Biochemist: The target is a DUF6915 domain-containing protein: MNPYHHALSSAQKFGGIVDDYLPIHQWFDESKAFFPDFRHRALRHHAEGIFLCERLFGATITNSDDREISTRFIGEQHVKEDLGRIPTVQDWLSCLAPERWMLTAGGARENKKSTDRDKDRSVGPVSSSLLQGYKHDNTSG

The starting nanobody is: QLQLVESGGGLVQAGGSMRLSCAASRNIRYDVMGWHRQAPGKQRELVAKIRFYRTKYADSVKGRFTISRDNTKNTVYLQMNSLKVEDTAVYYCAAFENFFNREYWGQGTQVTVSS

This is the structural model for those sequences.
Amino acid sequence: MNPYHHALSSAQKFGGIVDDYLPIHQWFDESKAFFPDFRHRALRHHAEGIFLCERLFGATITNSDDREISTRFIGEQHVKEDLGRIPTVQDWLSCLAPERWMLTAGGARENKKSTDRDKDRSVGPVSSSLLQGYKHDNTSG
Amino acid sequence: QLQLVESGGGLVQAGGSMRLSCAASRNIRYDVMGWHRQAPGKQRELVAKIRFYRTKYADSVKGRFTISRDNTKNTVYLQMNSLKVEDTAVYYCAAFENFFNREYWGQGTQVTVSS
């Protein structure tokens, strides 16, 4: 199913128009740039990919009918339409045979950790007028 | 970390046109981008915002201003037509990054509309 057909399906299910959903569905299928066949879906068509989608696009989007639609539901729809289920990354990797290079240098990562997570917490909620919902008053432009 | 740099402001006569630009230091494809303005003695207000194909405008600028972006140049634009003296303000570019819930602001550019 291509991104346009997924977005049309989203518009039929959640209301609004194709353009409301197309960016999310395009994001799921951008992995086609790396693989010419079904294997590209291993990169984003899974529960963890739906979580990443939600982080990138936010918990909801506002459609042209001014309804807030769960980004998670849109992502679940995309993956179910392509696969008939929502696998995990582990499900995709279950057929992976380890290669020597995957296990090199002790196999376990002994890395310098970014400390960004460790220091993220004195920050209160972000307030932004950019997060206010919209009306879809500019359909042509 | 995102830096935003506005340009294109200045002095313009009422009824005239002006185009503001906002250059971003990284890809802004997933961000909510927008323009705010603050007139002397007033609160900062949203002028326009854009995400993907969706735009929103303050009622006071609807039909006169157009927000757009070029993701290949990481740049957001505000085309301002039919300018009025009440459009005089410092205009700020802003971005909201959902992934980290962070808001970013430019330094602002002055727009002055003379009668």

Structural biologist: All structures and binding changes here are computed predictions, with no measurement to confirm them.

Biochemist: Numbering sequentially along each chain, the first design changes the binder's T to W at position 55 and N to I at position 98. What happens?

Structural biologist: T55, in CDR2, has no consistent target contact, while N98, in CDR3, rests against target F57 and G58. The design ranks lower than the start, which remains the incumbent. No reliable binding pose emerges, and either mutation could be responsible.

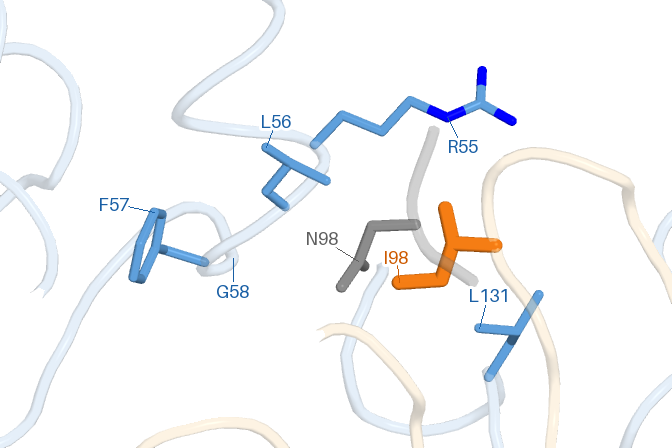
N to I at binder position 98, with the old side chain gray, the new one orange, and target residues including F57 and G58 blue. Only one of the repeated predictions is pictured each time, with dashes for its possible hydrogen bonds; only those that persist from model to model count as bonds in the text.

Biochemist: What about F to M at position 52?

Structural biologist: This CDR2 ring lies against P23 and F57, both in target helices. Methionine ranks lower and leaves the pose uncertain. A flexible chain may fit those target rings less well than a flat aromatic does.

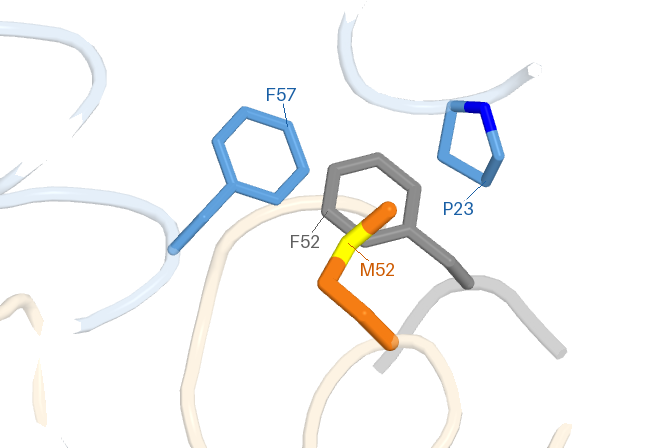
F to M at binder position 52, beside target P23 and F57.

Biochemist: And Y to W at position 30, in CDR1?

Structural biologist: Y30 sits on a hydrophobic patch formed by target W27, L56 and F57. The design ranks lower. Its contacts cannot be assigned with confidence, but the larger indole may be too bulky for that patch.

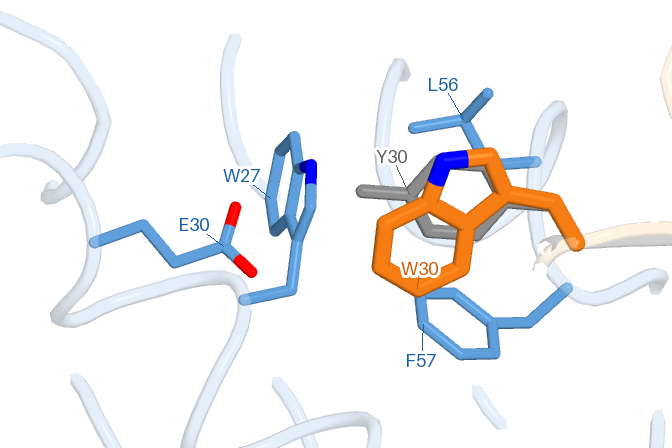
Y to W at binder position 30, overlaid on the earlier pose with target W27, E30, L56 and F57.

Biochemist: How do V to A at position 32 and Y to H at position 57 fare together?

Structural biologist: The binder's V32, in CDR1, touches target L130, while its Y57, in CDR2, has no regular partner. This ranks about level with the incumbent, so neither mutation is kept. A32 still reaches L130, and H57 stays unengaged. Binder Y30 gains a hydrogen bond to target E30 as binder K49 loses one to the L130 backbone, perhaps an even trade.

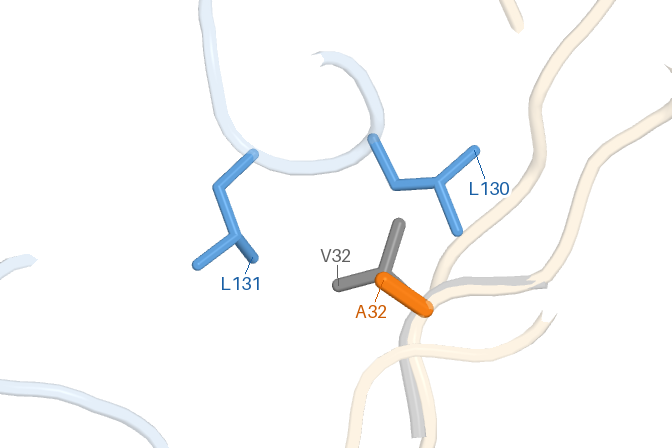
V to A at binder position 32, near target L130 and L131.

Biochemist: What does F to M at position 96 do?

Structural biologist: F96, in CDR3, nestles against target S128, L130 and L131. With methionine the design ranks lower and has no dependable pose. The ring may support that packing or the shape of CDR3 itself.

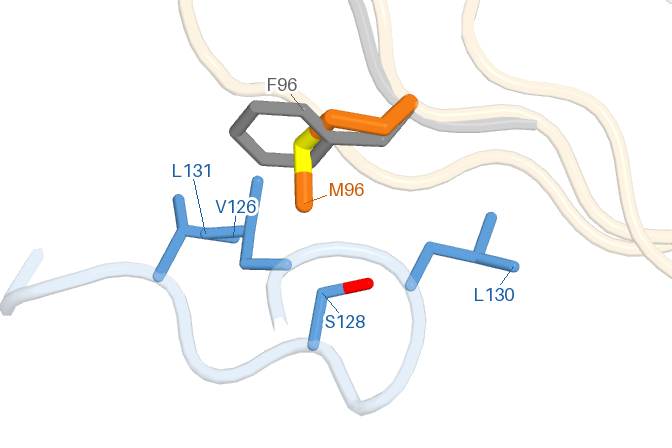
F to M at binder position 96, overlaid on the earlier pose with target S128, L130 and L131.

Biochemist: Take F to W at position 99 with R to K at position 102, both in CDR3.

Structural biologist: F99 covers L52, R55 and L56 on a target helix and hydrogen-bonds to R55 through its backbone. R102 makes no lasting contact. The pair ranks higher and becomes the incumbent.

W99 retains a backbone hydrogen bond to R55 and lies on R55 and L56, while K102 sits near the similarly charged target R121. Elsewhere, binder Y30 bonds to target E30, binder K56 meets target D137, and binder K49 loses its bond to the target Q132 backbone. A broad indole plausibly suits the leucine and the arginine's hydrocarbon stem, but neither mutation can be credited alone.

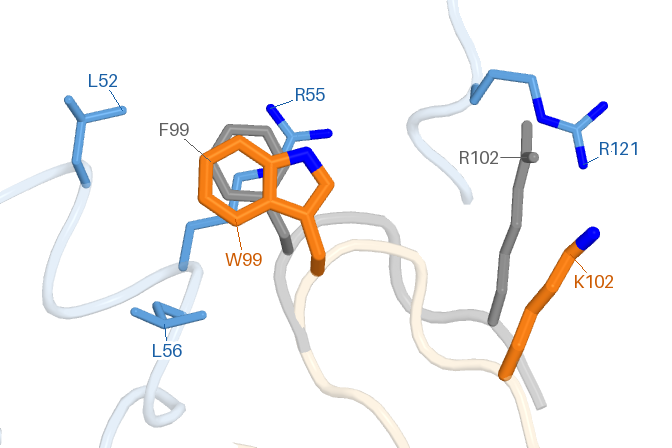
F to W at binder position 99 and R to K at position 102, with target L52, R55, L56 and R121.

Biochemist: From there, what about K to W at position 102?

Structural biologist: That removes the positive charge near target R121. The design ranks far lower, and its placement is unresolved. Any relief from repulsion seems outweighed, possibly by the difficulty of accommodating a large ring. K102 stays.

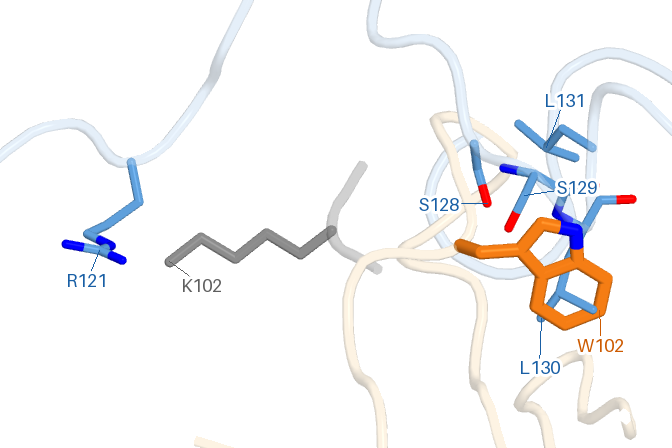
K to W at binder position 102, overlaid on the earlier pose with target R121 and S128 through L131.

Biochemist: Over in CDR2, how does Y to S at position 53 compare?

Structural biologist: Y53 leans on D19 and P23 in a target helix. Serine ranks higher and is carried forward. It only grazes D19, so added contact does not explain the gain. A small, neutral polar group may simply sit more easily beside this acidic stretch.

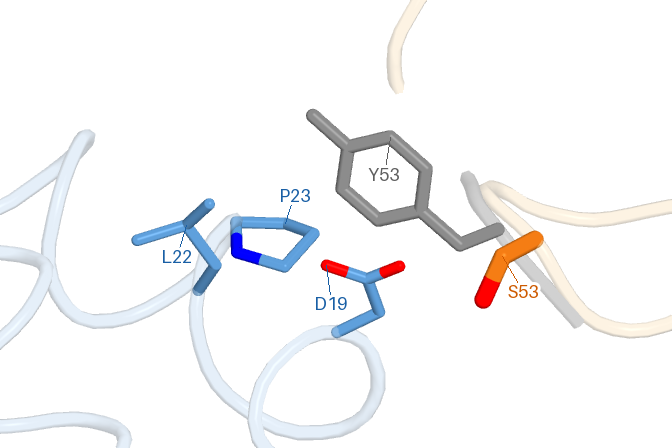
Y to S at binder position 53, beside target D19, L22 and P23.

Biochemist: And N to W at position 98?

Structural biologist: N98 lies against target F57 and G58, where a helix gives way to a loop. Tryptophan ranks far lower, with no convincing pose. A close approach to the target backbone at that glycine probably leaves little room for an indole.

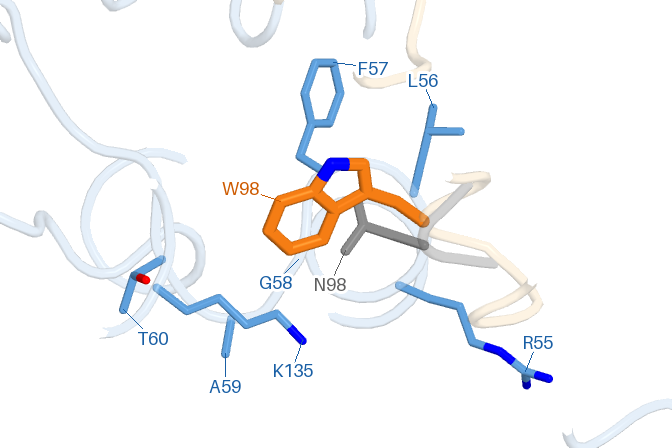
N to W at binder position 98, overlaid on the earlier pose with target R55 through T60.

Biochemist: What comes of F to W at position 52?

Structural biologist: F52 still bridges target P23 and F57. This design ranks far lower. W52 touches the same residues, and binder Y30 gains a hydrogen bond to target W27, but binder R51 and R54 lose their packing against target F57 and N63, respectively. The bigger ring may displace its neighbours. Taken with methionine, this suggests the site prefers phenylalanine's size and shape.

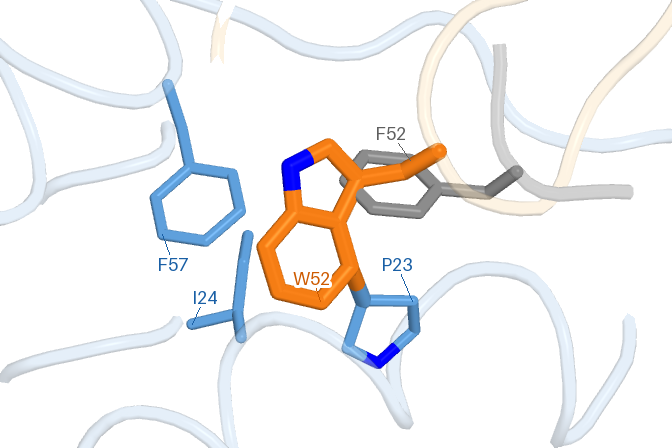
F to W at binder position 52, with target P23, I24 and F57.

Biochemist: How about S to D at position 53?

Structural biologist: The serine makes only glancing contact with target D19. Aspartate ranks far lower, and the complex cannot be modelled confidently. Repulsion is a likely cause, since the mutation brings a carboxylate toward target D19 and D20.

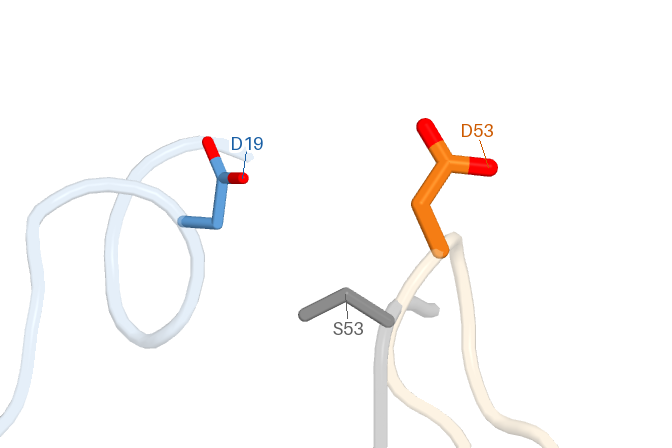
S to D at binder position 53, beside target D19.

Biochemist: What happens with R to S at position 51?

Structural biologist: This CDR2 arginine hydrogen-bonds to the backbone of target L56 and F57 and rests against target F57 and Y134. The design ranks lower. S51 holds no stable contact, and the pose shifts. Binder Y30 gains a bond to target W27, but binder V32, H36 and K49 lose contacts with target S129 or L130. Serine is presumably too short to anchor the end of the helix.

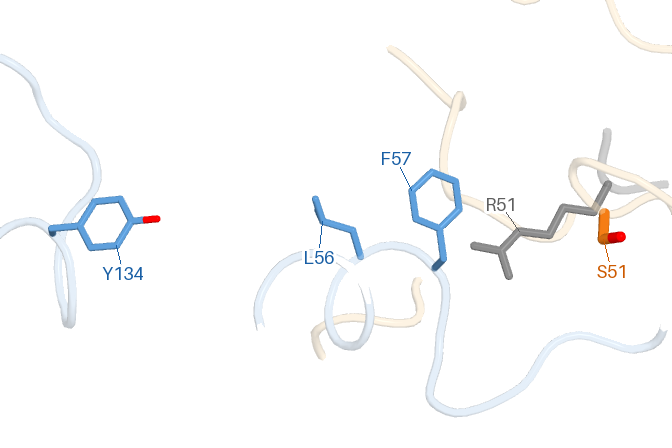
R to S at binder position 51, with target L56, F57 and Y134.

Biochemist: And R to V at position 54, also in CDR2?

Structural biologist: R54 hydrogen-bonds to the backbone of target T62 and N63, touches target N63 and S64, and forms a salt bridge with target D66. Valine ranks higher, giving a new incumbent. V54 sits against the strand residues T62 and N63. Binder S53 now packs against target D19 and hydrogen-bonds to target D20, while binder N98 reaches target L56. A compact side chain may let the loops settle closer, outweighing the lost polar contacts.

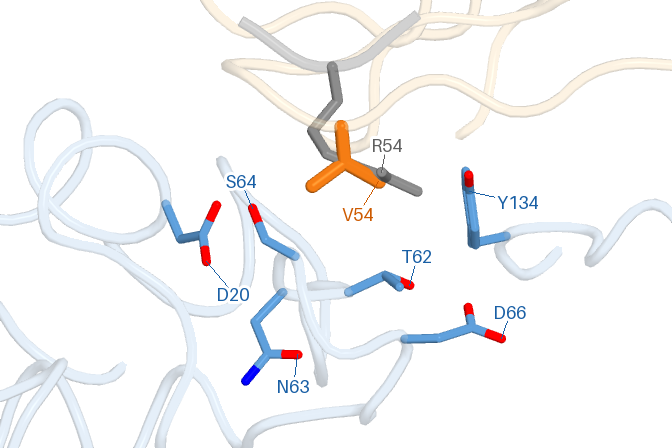
R to V at binder position 54, with target D20, T62, N63, S64 and D66.

Biochemist: What does F to L at position 100 change?

Structural biologist: F100, in CDR3, just brushes target R55. The ranking is essentially unchanged, and the incumbent stays. Leucine makes the same faint contact, suggesting that the ring adds little to the interface.

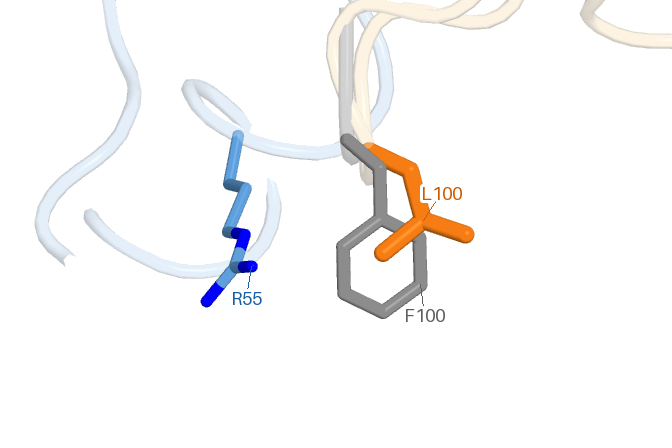
F to L at binder position 100 near target R55, with the old binder overlaid on the new pose.

Biochemist: How does N to W at position 98 fare in this incumbent?

Structural biologist: N98 now fits against target L56, F57 and G58. Tryptophan again ranks far lower and yields no trustworthy pose. Seeing this in both backgrounds strengthens the inference that space here is tight.

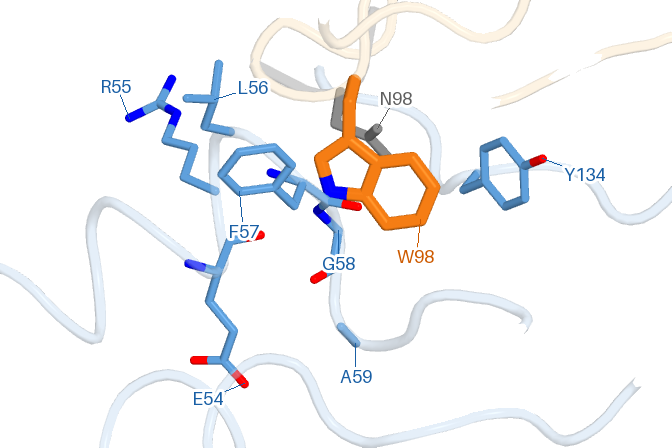
N to W at binder position 98, overlaid on the earlier pose with target E54 through A59 and Y134.

Biochemist: Consider F to Y at position 96 together with W to F at position 99.

Structural biologist: By now F96 has no persistent target contact, whereas W99 covers target L52, R55 and L56 and bonds to R55 through its backbone. The combination ranks lower. The pose moves, and Y96 meets target L131 and H136. F99 keeps the backbone bonds but packs only against R55, and binder N98 loses target L56. Thinner coverage of the helix could explain the drop, though the mutations' effects cannot be separated.

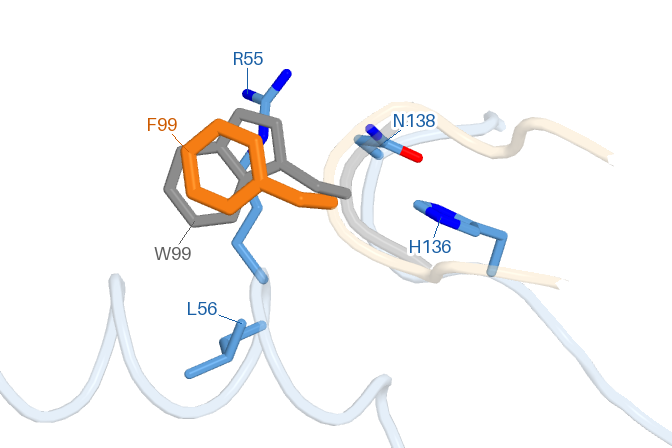
W to F at binder position 99, with target R55, L56, H136 and N138 and the old binder overlaid on the new pose.

Biochemist: What about R to Y at position 51?

Structural biologist: R51 lies against target F57 and hydrogen-bonds to its backbone. Tyrosine ranks far lower, with no clear pose. Since serine also loses here, arginine's combination of reach, flexibility and hydrogen-bond donors probably matters.

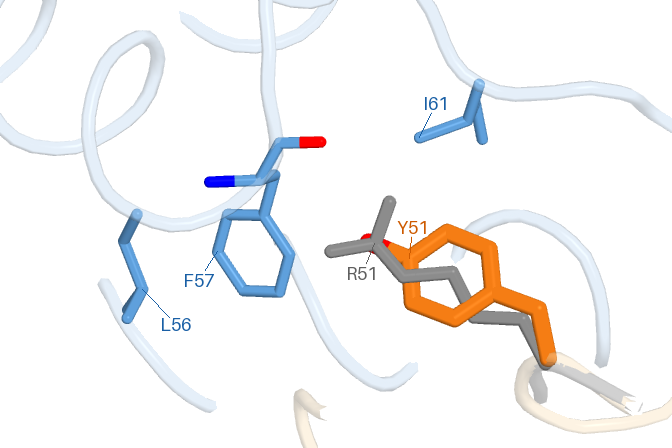
R to Y at binder position 51, overlaid on the earlier pose with target L56, F57 and I61.

Biochemist: Which design is best overall?

Structural biologist: The one carrying S53, V54, W99 and K102: QLQLVESGGGLVQAGGSMRLSCAASRNIRYDVMGWHRQAPGKQRELVAKIRFSVTKYADSVKGRFTISRDNTKNTVYLQMNSLKVEDTAVYYCAAFENWFNKEYWGQGTQVTVSS

It ranks far higher than the start, and its interface is predicted with moderate confidence.

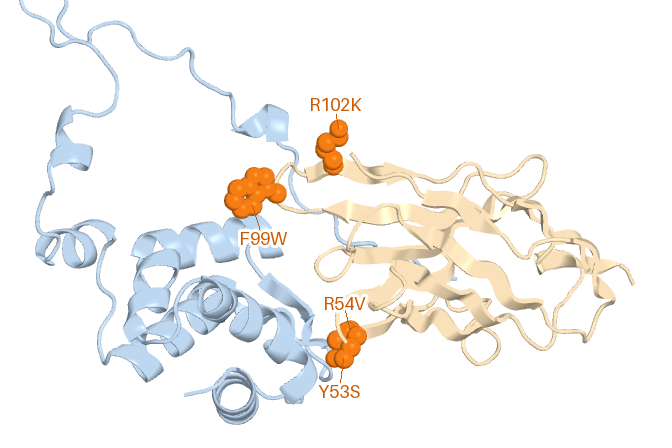
The final complex, with the target pale blue, the binder pale orange and side chains that differ from the start as orange spheres.

Biochemist: So what does this target want from a binder?

Structural biologist: The predictions favor well-fitted aromatics over its helices: binder Y30 on target W27, L56 and F57, binder F52 on target P23 and F57, and binder W99 on target L52, R55 and L56, although the evidence for W99 comes only from paired mutations.

Polar contacts surround that core. Binder R51 holds the target F57 backbone, binder R29 and Y30 engage target E30, and binder K56 pairs with target D66. Compact binder residues are favored alongside: neutral serine at 53, valine at 54 and asparagine at 98.

The predictions argue against tryptophan at binder positions 30, 52, 98 and 102, methionine at 52 or 96, serine or tyrosine at 51, and a negative charge at 53, facing the target's D19 and D20.